Mutating a minibinder against a bacterial isochorismatase-like protein

The target is a bacterial isochorismatase-like domain-containing protein: MSDAPIPTVDSSRAALLVMDMQPSVLTDVPDSDAVLAKIARAIAVARDAGVQVGFVRVGFDDADYARIPATNKAFGPLADMVGTLHADSPETAIHQQLAPRPEDIVVRKTRVGAFSTTDLDRRLRDRSIDTVILSGVHTSGVVLSTVRDAADRDYAVLVLEDGVADPDPQLHSLLTGSVFAGQAYVIPTHGLARVLTPGYPERPTRGTGPQRRRGR

The starting design is a 70-residue minibinder: GLSPAERKLAQARRAYRKALEYFQRVVRAIEESGDPGSPQNRNDHRWALFLLKSAAQVLERLEAEDRARR

Structure prediction before any mutation:
């Protein structure tokens, strides 16, 4: 083990959350193809290890706009701008390069964080998930809010340092380099497979060491 | 008259033009303010620019769709 502990994550109790990877949200992310590639790789690693993949998307249906109170500074203006970030728009769909599957969790939110306006907590708990691996955009938006909220809900939290991005590179570096470490483990995407305890499919074996073959 | 699909497209185009014009005004007002670099104005500017770019992306597609139908 190196001088800094690397967390060990039980793949059967973990979810990779891919947040707000939508054409509309990516418009202001520099080099968005790079973060897309990192997240596509993280999804592949997660699927190979039996980690639940979950997608979080922002999008408003017609009734949602009417529910935005004027007291909400950031979202209040959308109450009068019906159509902005509309849930049915292809620009608010999950980016198609990320290839969502029917077994993936998909939640739609109408505020910043992944939990506060969705049933994500219930869906994770129903699957006995206690660990979330966070990715997506923006680092200072959904990622920041979700780190705080997930930690306060007693999840173990990991953040993929290069699987999150922000239009402000100094803010991104401050959050990933200093702030998130207080409540999360910040790791590079290429380190993800190393921290996962692989899910085991049942193997036909002849009684050789159980910890090598089955059910772990 | 216009088909239901053509009416929906026209309505969506009008809605996104309204949003684009609104966020353009917000961005311009912040940039012309006496203190555009304040923490308040920097954050409001970032958010407004995000919404402006998002609306512009959708409107560009809707305008292309309208041209293709004509």
């Amino acid at each position: 083990m190196s001088d800094a502990p690397i967390p060990t994550v039980d793949s059967s109790r973990a979810a990779l959350l891919v947040m707000d990877m939508q054409p509309s949200v990516l418009t202001d992310v520099p080099d968005s193809d790079a973060v897309l590639a990192k997240i596509a790789r993280a999804i592949a690693v997660a699927r190979d290890a039996g980690v639940q993949v979950g997608f979080v998307r922002v999008g408003f249906d017609d009734a949602d706009y009417a529910r935005i109170p004027a007291t909400n500074k950031a979202f209040g203006p959308l109450a009068d701008m019906v159509g902005t970030l509309h849930a049915d728009s292809p620009e608010t769909a999950i980016h198609q390069q990320l290839a969502p599957r029917p077994e993936d969790i998909v939640v739609r939110k109408t505020r910043v964080g992944a939990f506060s306006t969705t049933d994500l907590d219930r869906r994770l708990r129903d699957r006995s998930i206690d660990t979330v691996i966070l990715s997506g955009v923006h680092t200072s938006g959904v990622v920041l809010s979700t780190v705080r909220d997930a930690a306060d809900r007693d999840y173990a939290v990991l953040v993929l340092e290069d699987g999150v991005a922000d239009p402000d590179p100094q803010l991104h570096s401050l959050l990933t380099g200093s702030v998130f470490a207080g409540q999360a483990y910040v790791i590079p995407t290429h380190g993800l497979a190393r921290v996962l305890t692989p899910g085991y499919p049942e193997r036909p074996t002849r009684g050789t060491g159980p910890q090598r073959r089955r059910g772990r | 008259g216009l088909s239901p699909a053509e009416r929906k497209l026209a309505q969506a185009r009008r809605a996104y033009r309204k949003a684009l014009e609104y966020f353009q005004r917000v961005v311009r007002a912040i940039e012309e303010s006496g203190d555009p670099g304040s923490p308040q104005n920097r954050n409001d500017h970032r958010w407004a620019l995000f919404l402006l770019k998002s609306a512009a992306q959708v409107l560009e597609r809707l305008e292309a769709e309208d041209r293709a139908r004509r």

Every structure and binding outcome here is a computational prediction, and none comes from an assay.

Is the binder's Leu51Tyr variant likely to gain or lose affinity? It is predicted to lose it. On the binder's second helix, Tyr51 keeps leucine's contact with target Leu78 and adds a hydrogen bond to the backbone of target Ala74. But binder Trp47 loses its own bond to that backbone, so the new bond may be only a trade.

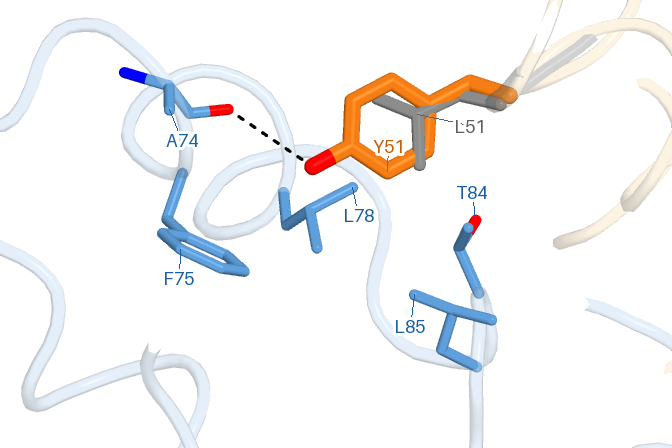
Leu51Tyr near target Ala74 and Leu78, with the old side chain in gray, the new one in orange and target residues in blue. The close-ups each come from a single predicted structure, whose polar contacts are dashed; the discussion ignores those that don't recur across predictions.

Is Asn43Trp a gain-of-affinity mutation? No, predicted affinity is about unchanged. Asn43, on the second helix, has no steady partner, and even a bulky tryptophan only grazes target Ser140 and Leu171.

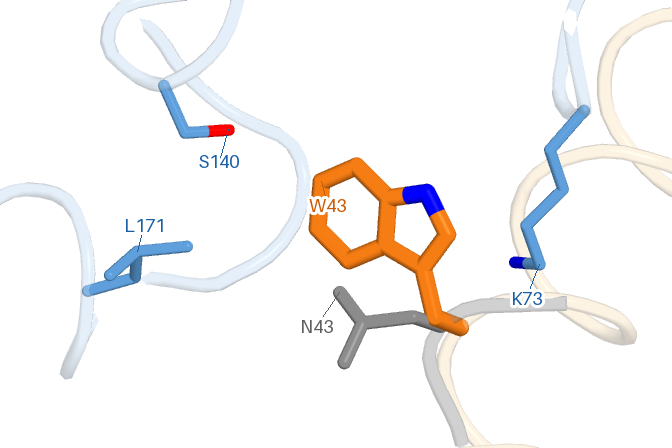
Asn43Trp with target Lys73, Ser140 and Leu171.

Which is predicted to bind more tightly, Arg17Lys or the running best? Neither; they look equivalent. At this first-helix position, neither positive side chain engages the target.

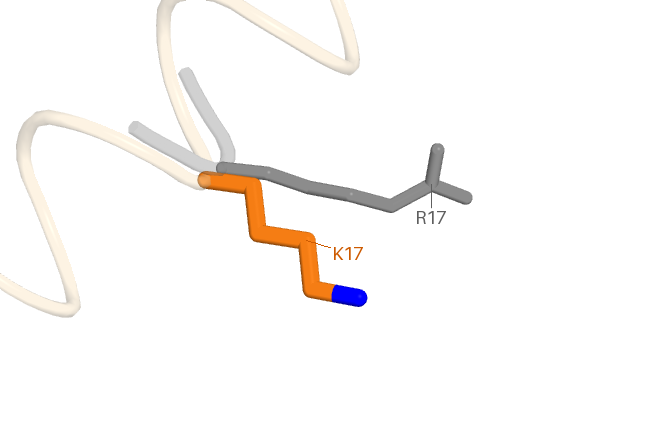
Arg17Lys, with no target residue near enough to draw.

Which way does predicted affinity move with Lys18Leu, Arg46Lys and Phe50Arg? Downward. Lys46 keeps the salt bridge to target Asp168, but Leu18 loses a hydrogen bond to the backbone of target Asp80. Arg50 leaves the ring's partners, target Val25 and His138, for Asp28 and Pro167. The whole binder shifts too, making blame hard to assign.

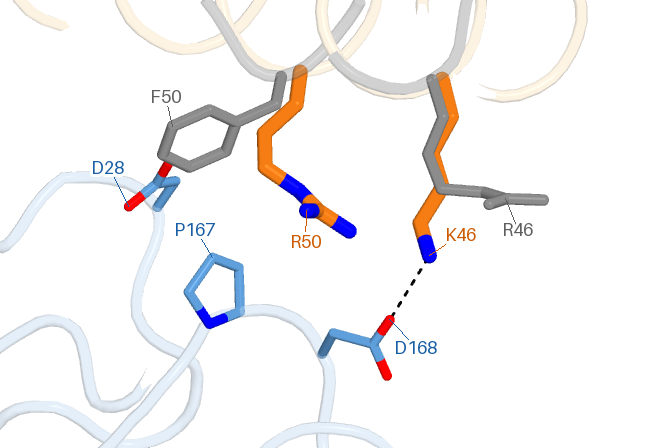
Phe50Arg and Arg46Lys near target Asp28, Pro167 and Asp168, with the old binder laid onto the new pose.

Is a variant with Asn41Ser, Arg42Val and Ser54Asn likely to gain or lose affinity? A loss is predicted. Of these second-helix positions, only 54 steadily touches the target, and it swaps a hydrogen bond with target Ser24 for one with the Leu85 backbone. The first helix loses contacts with target Pro77, Asp80 and Thr84, which may account for the drop.

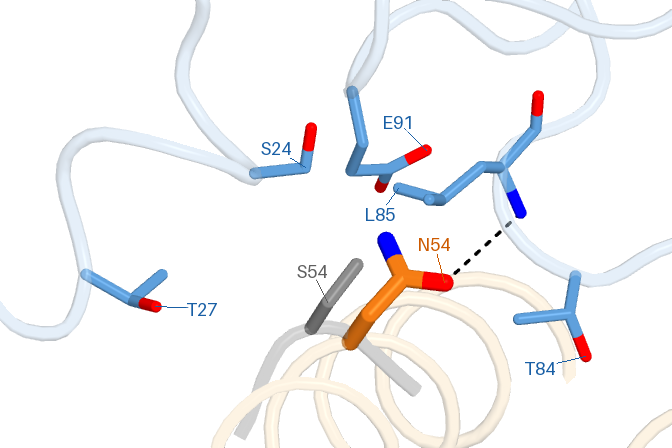
Ser54Asn with target Ser24, Thr84 and Leu85.

Do Gln11Arg, Ser54Asn and Gln57Met together raise affinity? No, it is predicted to hold. Arg11 finds no steady partner here, and Asn54 only brushes the target. On the second helix, Met57 stays against target Thr27 and Glu91 but gives up glutamine's hydrogen bond to the target's Ser24 backbone. The starting design remains the running best.

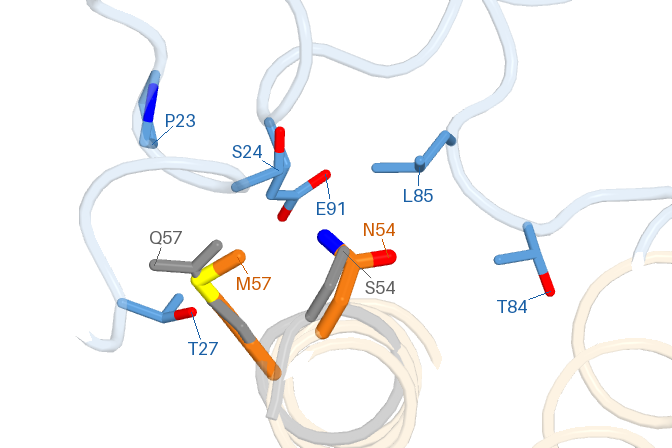
Gln57Met and Ser54Asn with target Ser24, Thr27, Leu85 and Glu91.

Which is predicted to bind more tightly, the running best or a variant with Tyr22Phe, Leu51Tyr and Gln57Met? The variant, which becomes the running best. Phe22, on the first helix, keeps contact with target Met81. Tyr51 bonds to the target's Ala74 backbone and now reaches Thr84 and Leu85 as well as Leu78, while Met57 lies across target Pro23, Thr27 and Glu91. Better nonpolar packing may explain the gain, but this variant alone cannot divide the credit.

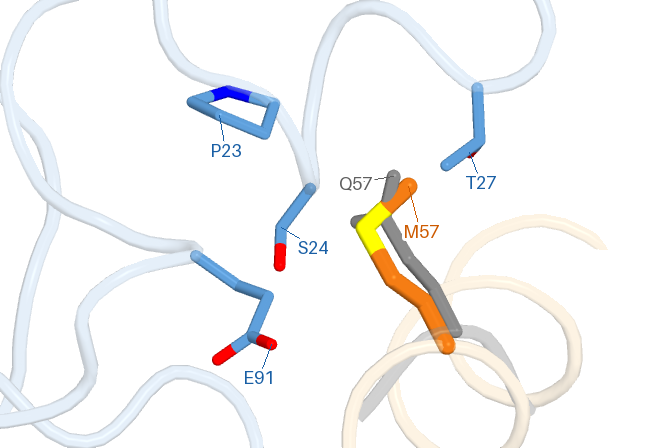
Gln57Met with target Pro23, Ser24, Thr27 and Glu91.

Which way does predicted affinity move with the reversal Met57Gln? Downward, so methionine contributes in this background. Glutamine gains a hydrogen bond to target Ser24 but loses touch with Thr27, suggesting that a flexible, nonpolar chain is worth more here than that bond.

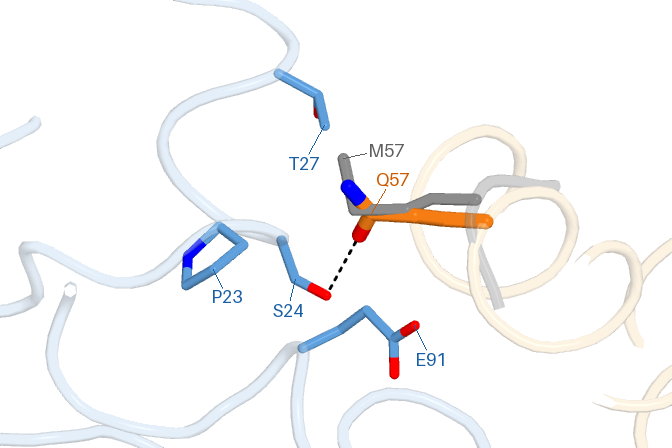
Met57Gln with target Pro23, Ser24, Thr27 and Glu91.

Are Phe22Leu, Tyr51Phe and Met57Tyr likely to bring a gain or a loss? A large loss of affinity is predicted. Leu22 and Tyr57 keep their predecessors' partners, while Phe51 lacks the hydroxyl that bonds to target Ala74. Binder Gln40 and Ser54 also lose hydrogen bonds to the target. The rigid ring at 57 may fit poorly, though its effect is not isolated.

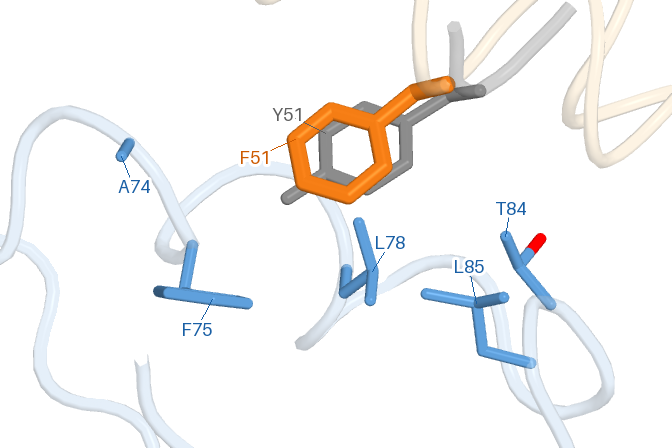
Tyr51Phe with target Ala74, Leu78 and Leu85.

Do Ser54His, Met57Val and Val58Thr improve affinity? No, predicted affinity falls sharply. Thr58 still touches target Glu91, but His54 loses serine's hydrogen bond to target Ser24, and Val57 no longer reaches the target. Too much bulk at 54 and too little length at 57 are both plausible causes.

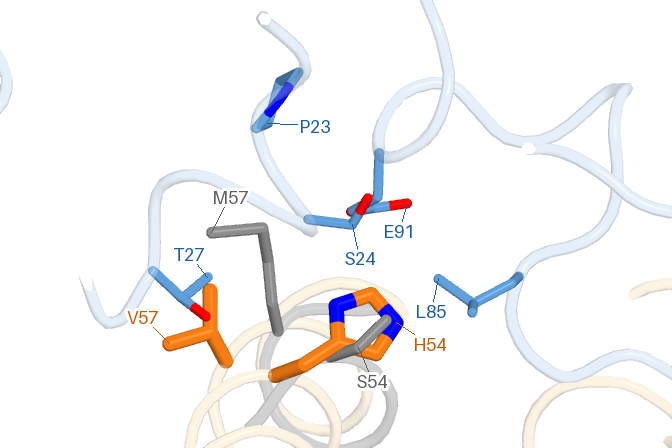
Ser54His and Met57Val with target Pro23, Ser24, Thr27, Leu85 and Glu91.

Which is predicted to bind more tightly, Gln11Arg or the running best? Gln11Arg, by a wide margin, and it is carried forward. Glutamine at this first-helix position has no steady partner. The longer, positive arginine forms a salt bridge with target Asp62 and rests against Val82 and Gly83, probably anchoring the helix. The same mutation makes no such contact in the earlier triple variant, so its value seems to depend on the surrounding sequence.

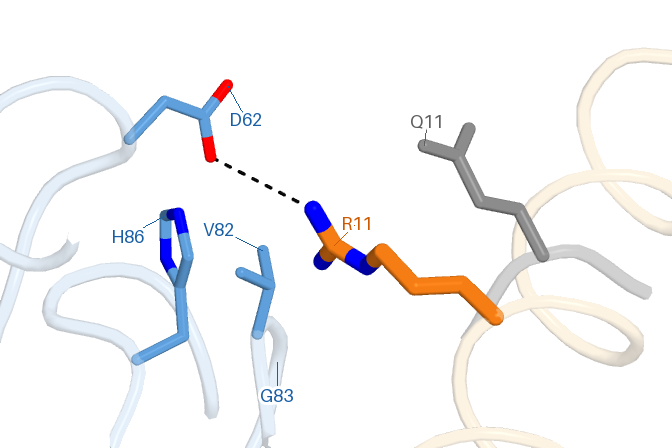
Gln11Arg near target Asp62, Val82 and Gly83, with the old binder laid onto the new pose.

Which way does predicted affinity move with Tyr51Leu? It stays about level, and the running best keeps tyrosine. Leucine retains only the contact with target Met81, but binder Trp47 regains its bond to the target's Ala74 backbone, which may compensate. Binder Arg46 loses its polar links to target His138, Ser140 and Asp166 at no evident net cost.

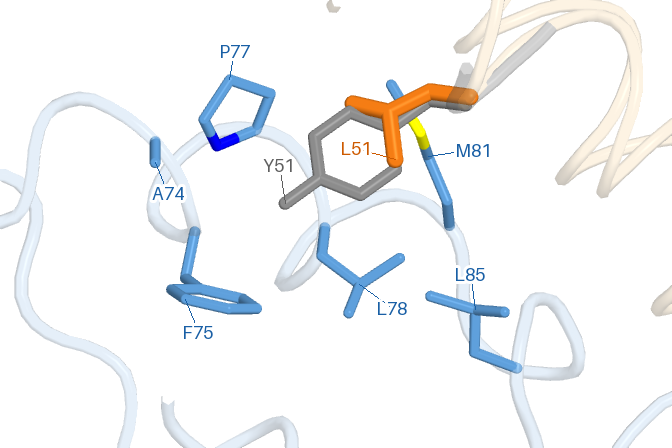
Tyr51Leu with target Ala74, Leu78, Met81 and Leu85.

Is a variant with Asp44Glu, Ser54Ala and Val58Glu likely to gain or lose affinity? Neither is predicted, and it is not kept. Glu44 preserves the salt bridge to target Lys73, and Ala54 touches target Leu85 as serine does. Glu58 gains a hydrogen bond to target Ser89, perhaps offset by binder Arg61 losing its salt bridge to target Glu91.

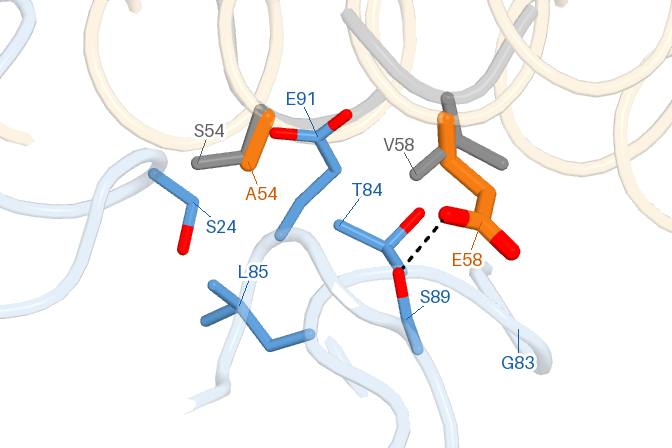
Val58Glu and Ser54Ala with target Leu85, Ser89 and Glu91.

Do Tyr51Ile, Lys53Leu and Arg61Lys raise affinity? No, they greatly reduce predicted affinity. Ile51 cannot make tyrosine's bond to target Ala74, uncharged Leu53 loses the salt bridge to target Asp28, and Lys61 loses the one to target Glu91. Since leucine is tolerated at 51, the lost charge pairs are suspects, although isoleucine's different branching could also matter.

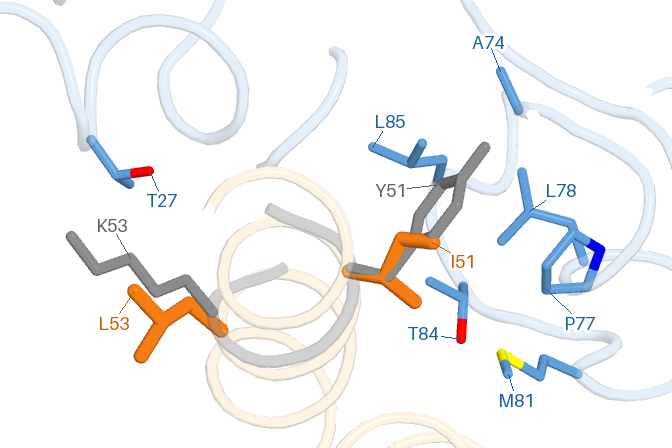
Tyr51Ile and Lys53Leu with target Thr27, Ala74, Leu78 and Met81.

Which is predicted to bind more tightly, the running best or a variant with Arg11Leu, Arg46Gln and Tyr51Gln? The running best, by far. Leu11 loses the salt bridge to target Asp62, Gln46 loses the one to target Asp166, and Gln51 only skims target Leu78 and Leu85. Given what Arg11 adds alone, its removal probably explains part of the fall.

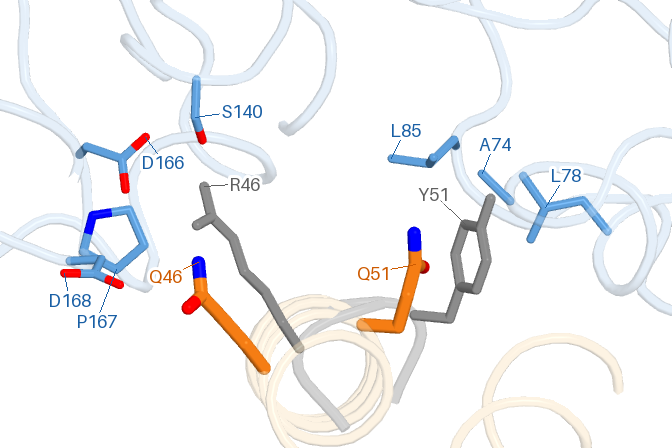
Arg46Gln and Tyr51Gln with target Leu78, Leu85, Ser140 and Asp166.

Which way does predicted affinity move with Ser54Tyr? Steeply downward. Serine touches only target Leu85, whereas tyrosine also reaches Ser24 and Thr84 and bonds to the Leu85 backbone. Yet binder Arg11 loses its hold on target Asp62 and Val82. The large ring seems to win local contacts at the expense of the first helix's anchor.

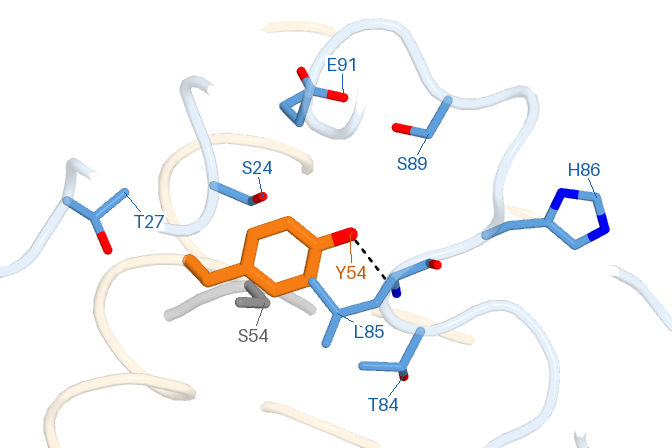
Ser54Tyr with target Ser24, Thr84 and Leu85.

Are Asp44Arg, Trp47Phe and Arg61Lys likely to bring a gain or a loss? A large loss of affinity is predicted. The variant cannot be placed reliably on the target, so its contacts offer no explanation. In the running best, Asp44 pairs with target Lys73, Trp47 covers target Ala74 and Phe75, and Arg61 pairs with target Glu91. Putting a positive charge opposite that lysine is one plausible problem.

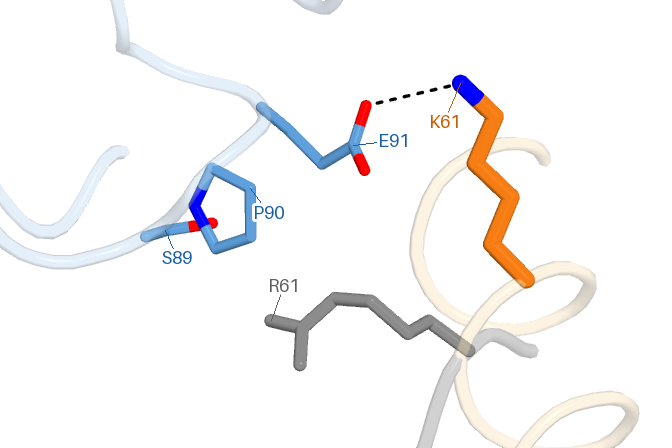
Arg61Lys with target Ser89, Pro90 and Glu91.

The best design overall carries Gln11Arg, Tyr22Phe, Leu51Tyr and Gln57Met, has a confidently modelled interface, and is predicted to bind far better than the start: GLSPAERKLARARRAYRKALEFFQRVVRAIEESGDPGSPQNRNDHRWALFYLKSAAMVLERLEAEDRARR

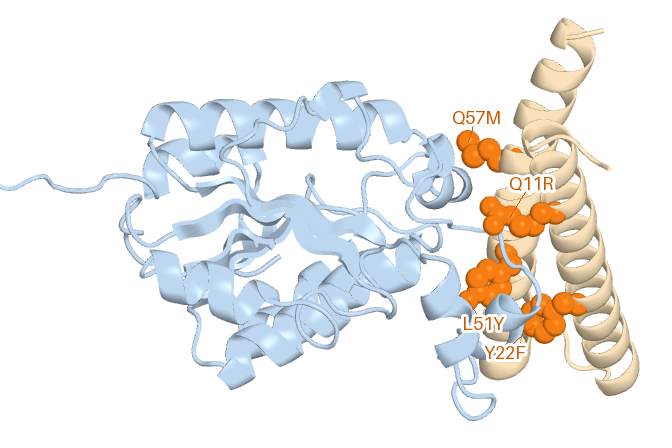
The final complex, with the target in pale blue, the binder in pale orange and side chains that differ from the start as orange spheres.

The predictions favor a binder with nonpolar contacts supported by complementary charges. The clearest evidence is for arginine at binder position 11, reaching target Asp62, and methionine at 57, lying over target Pro23, Thr27 and Glu91. Binder Ala15, Ala19 and Phe22 gather around target Met81, Trp47 covers target Ala74 and Phe75, and Phe50 meets target Val25 and Leu85. In the final background, position 51 accepts either tyrosine or leucine.

Binder Asp44, Arg46, Lys53 and Arg61 pair with target Lys73, Asp166, Asp28 and Glu91, respectively, though none is mutated alone, and the bridges from 46 and 61 can each lapse without a net predicted loss. The predictions favor keeping position 44 acidic and position 54 small, as serine or alanine. They disfavor a bulky ring at 54, a return to glutamine at 57, and combinations that remove several salt bridges at once.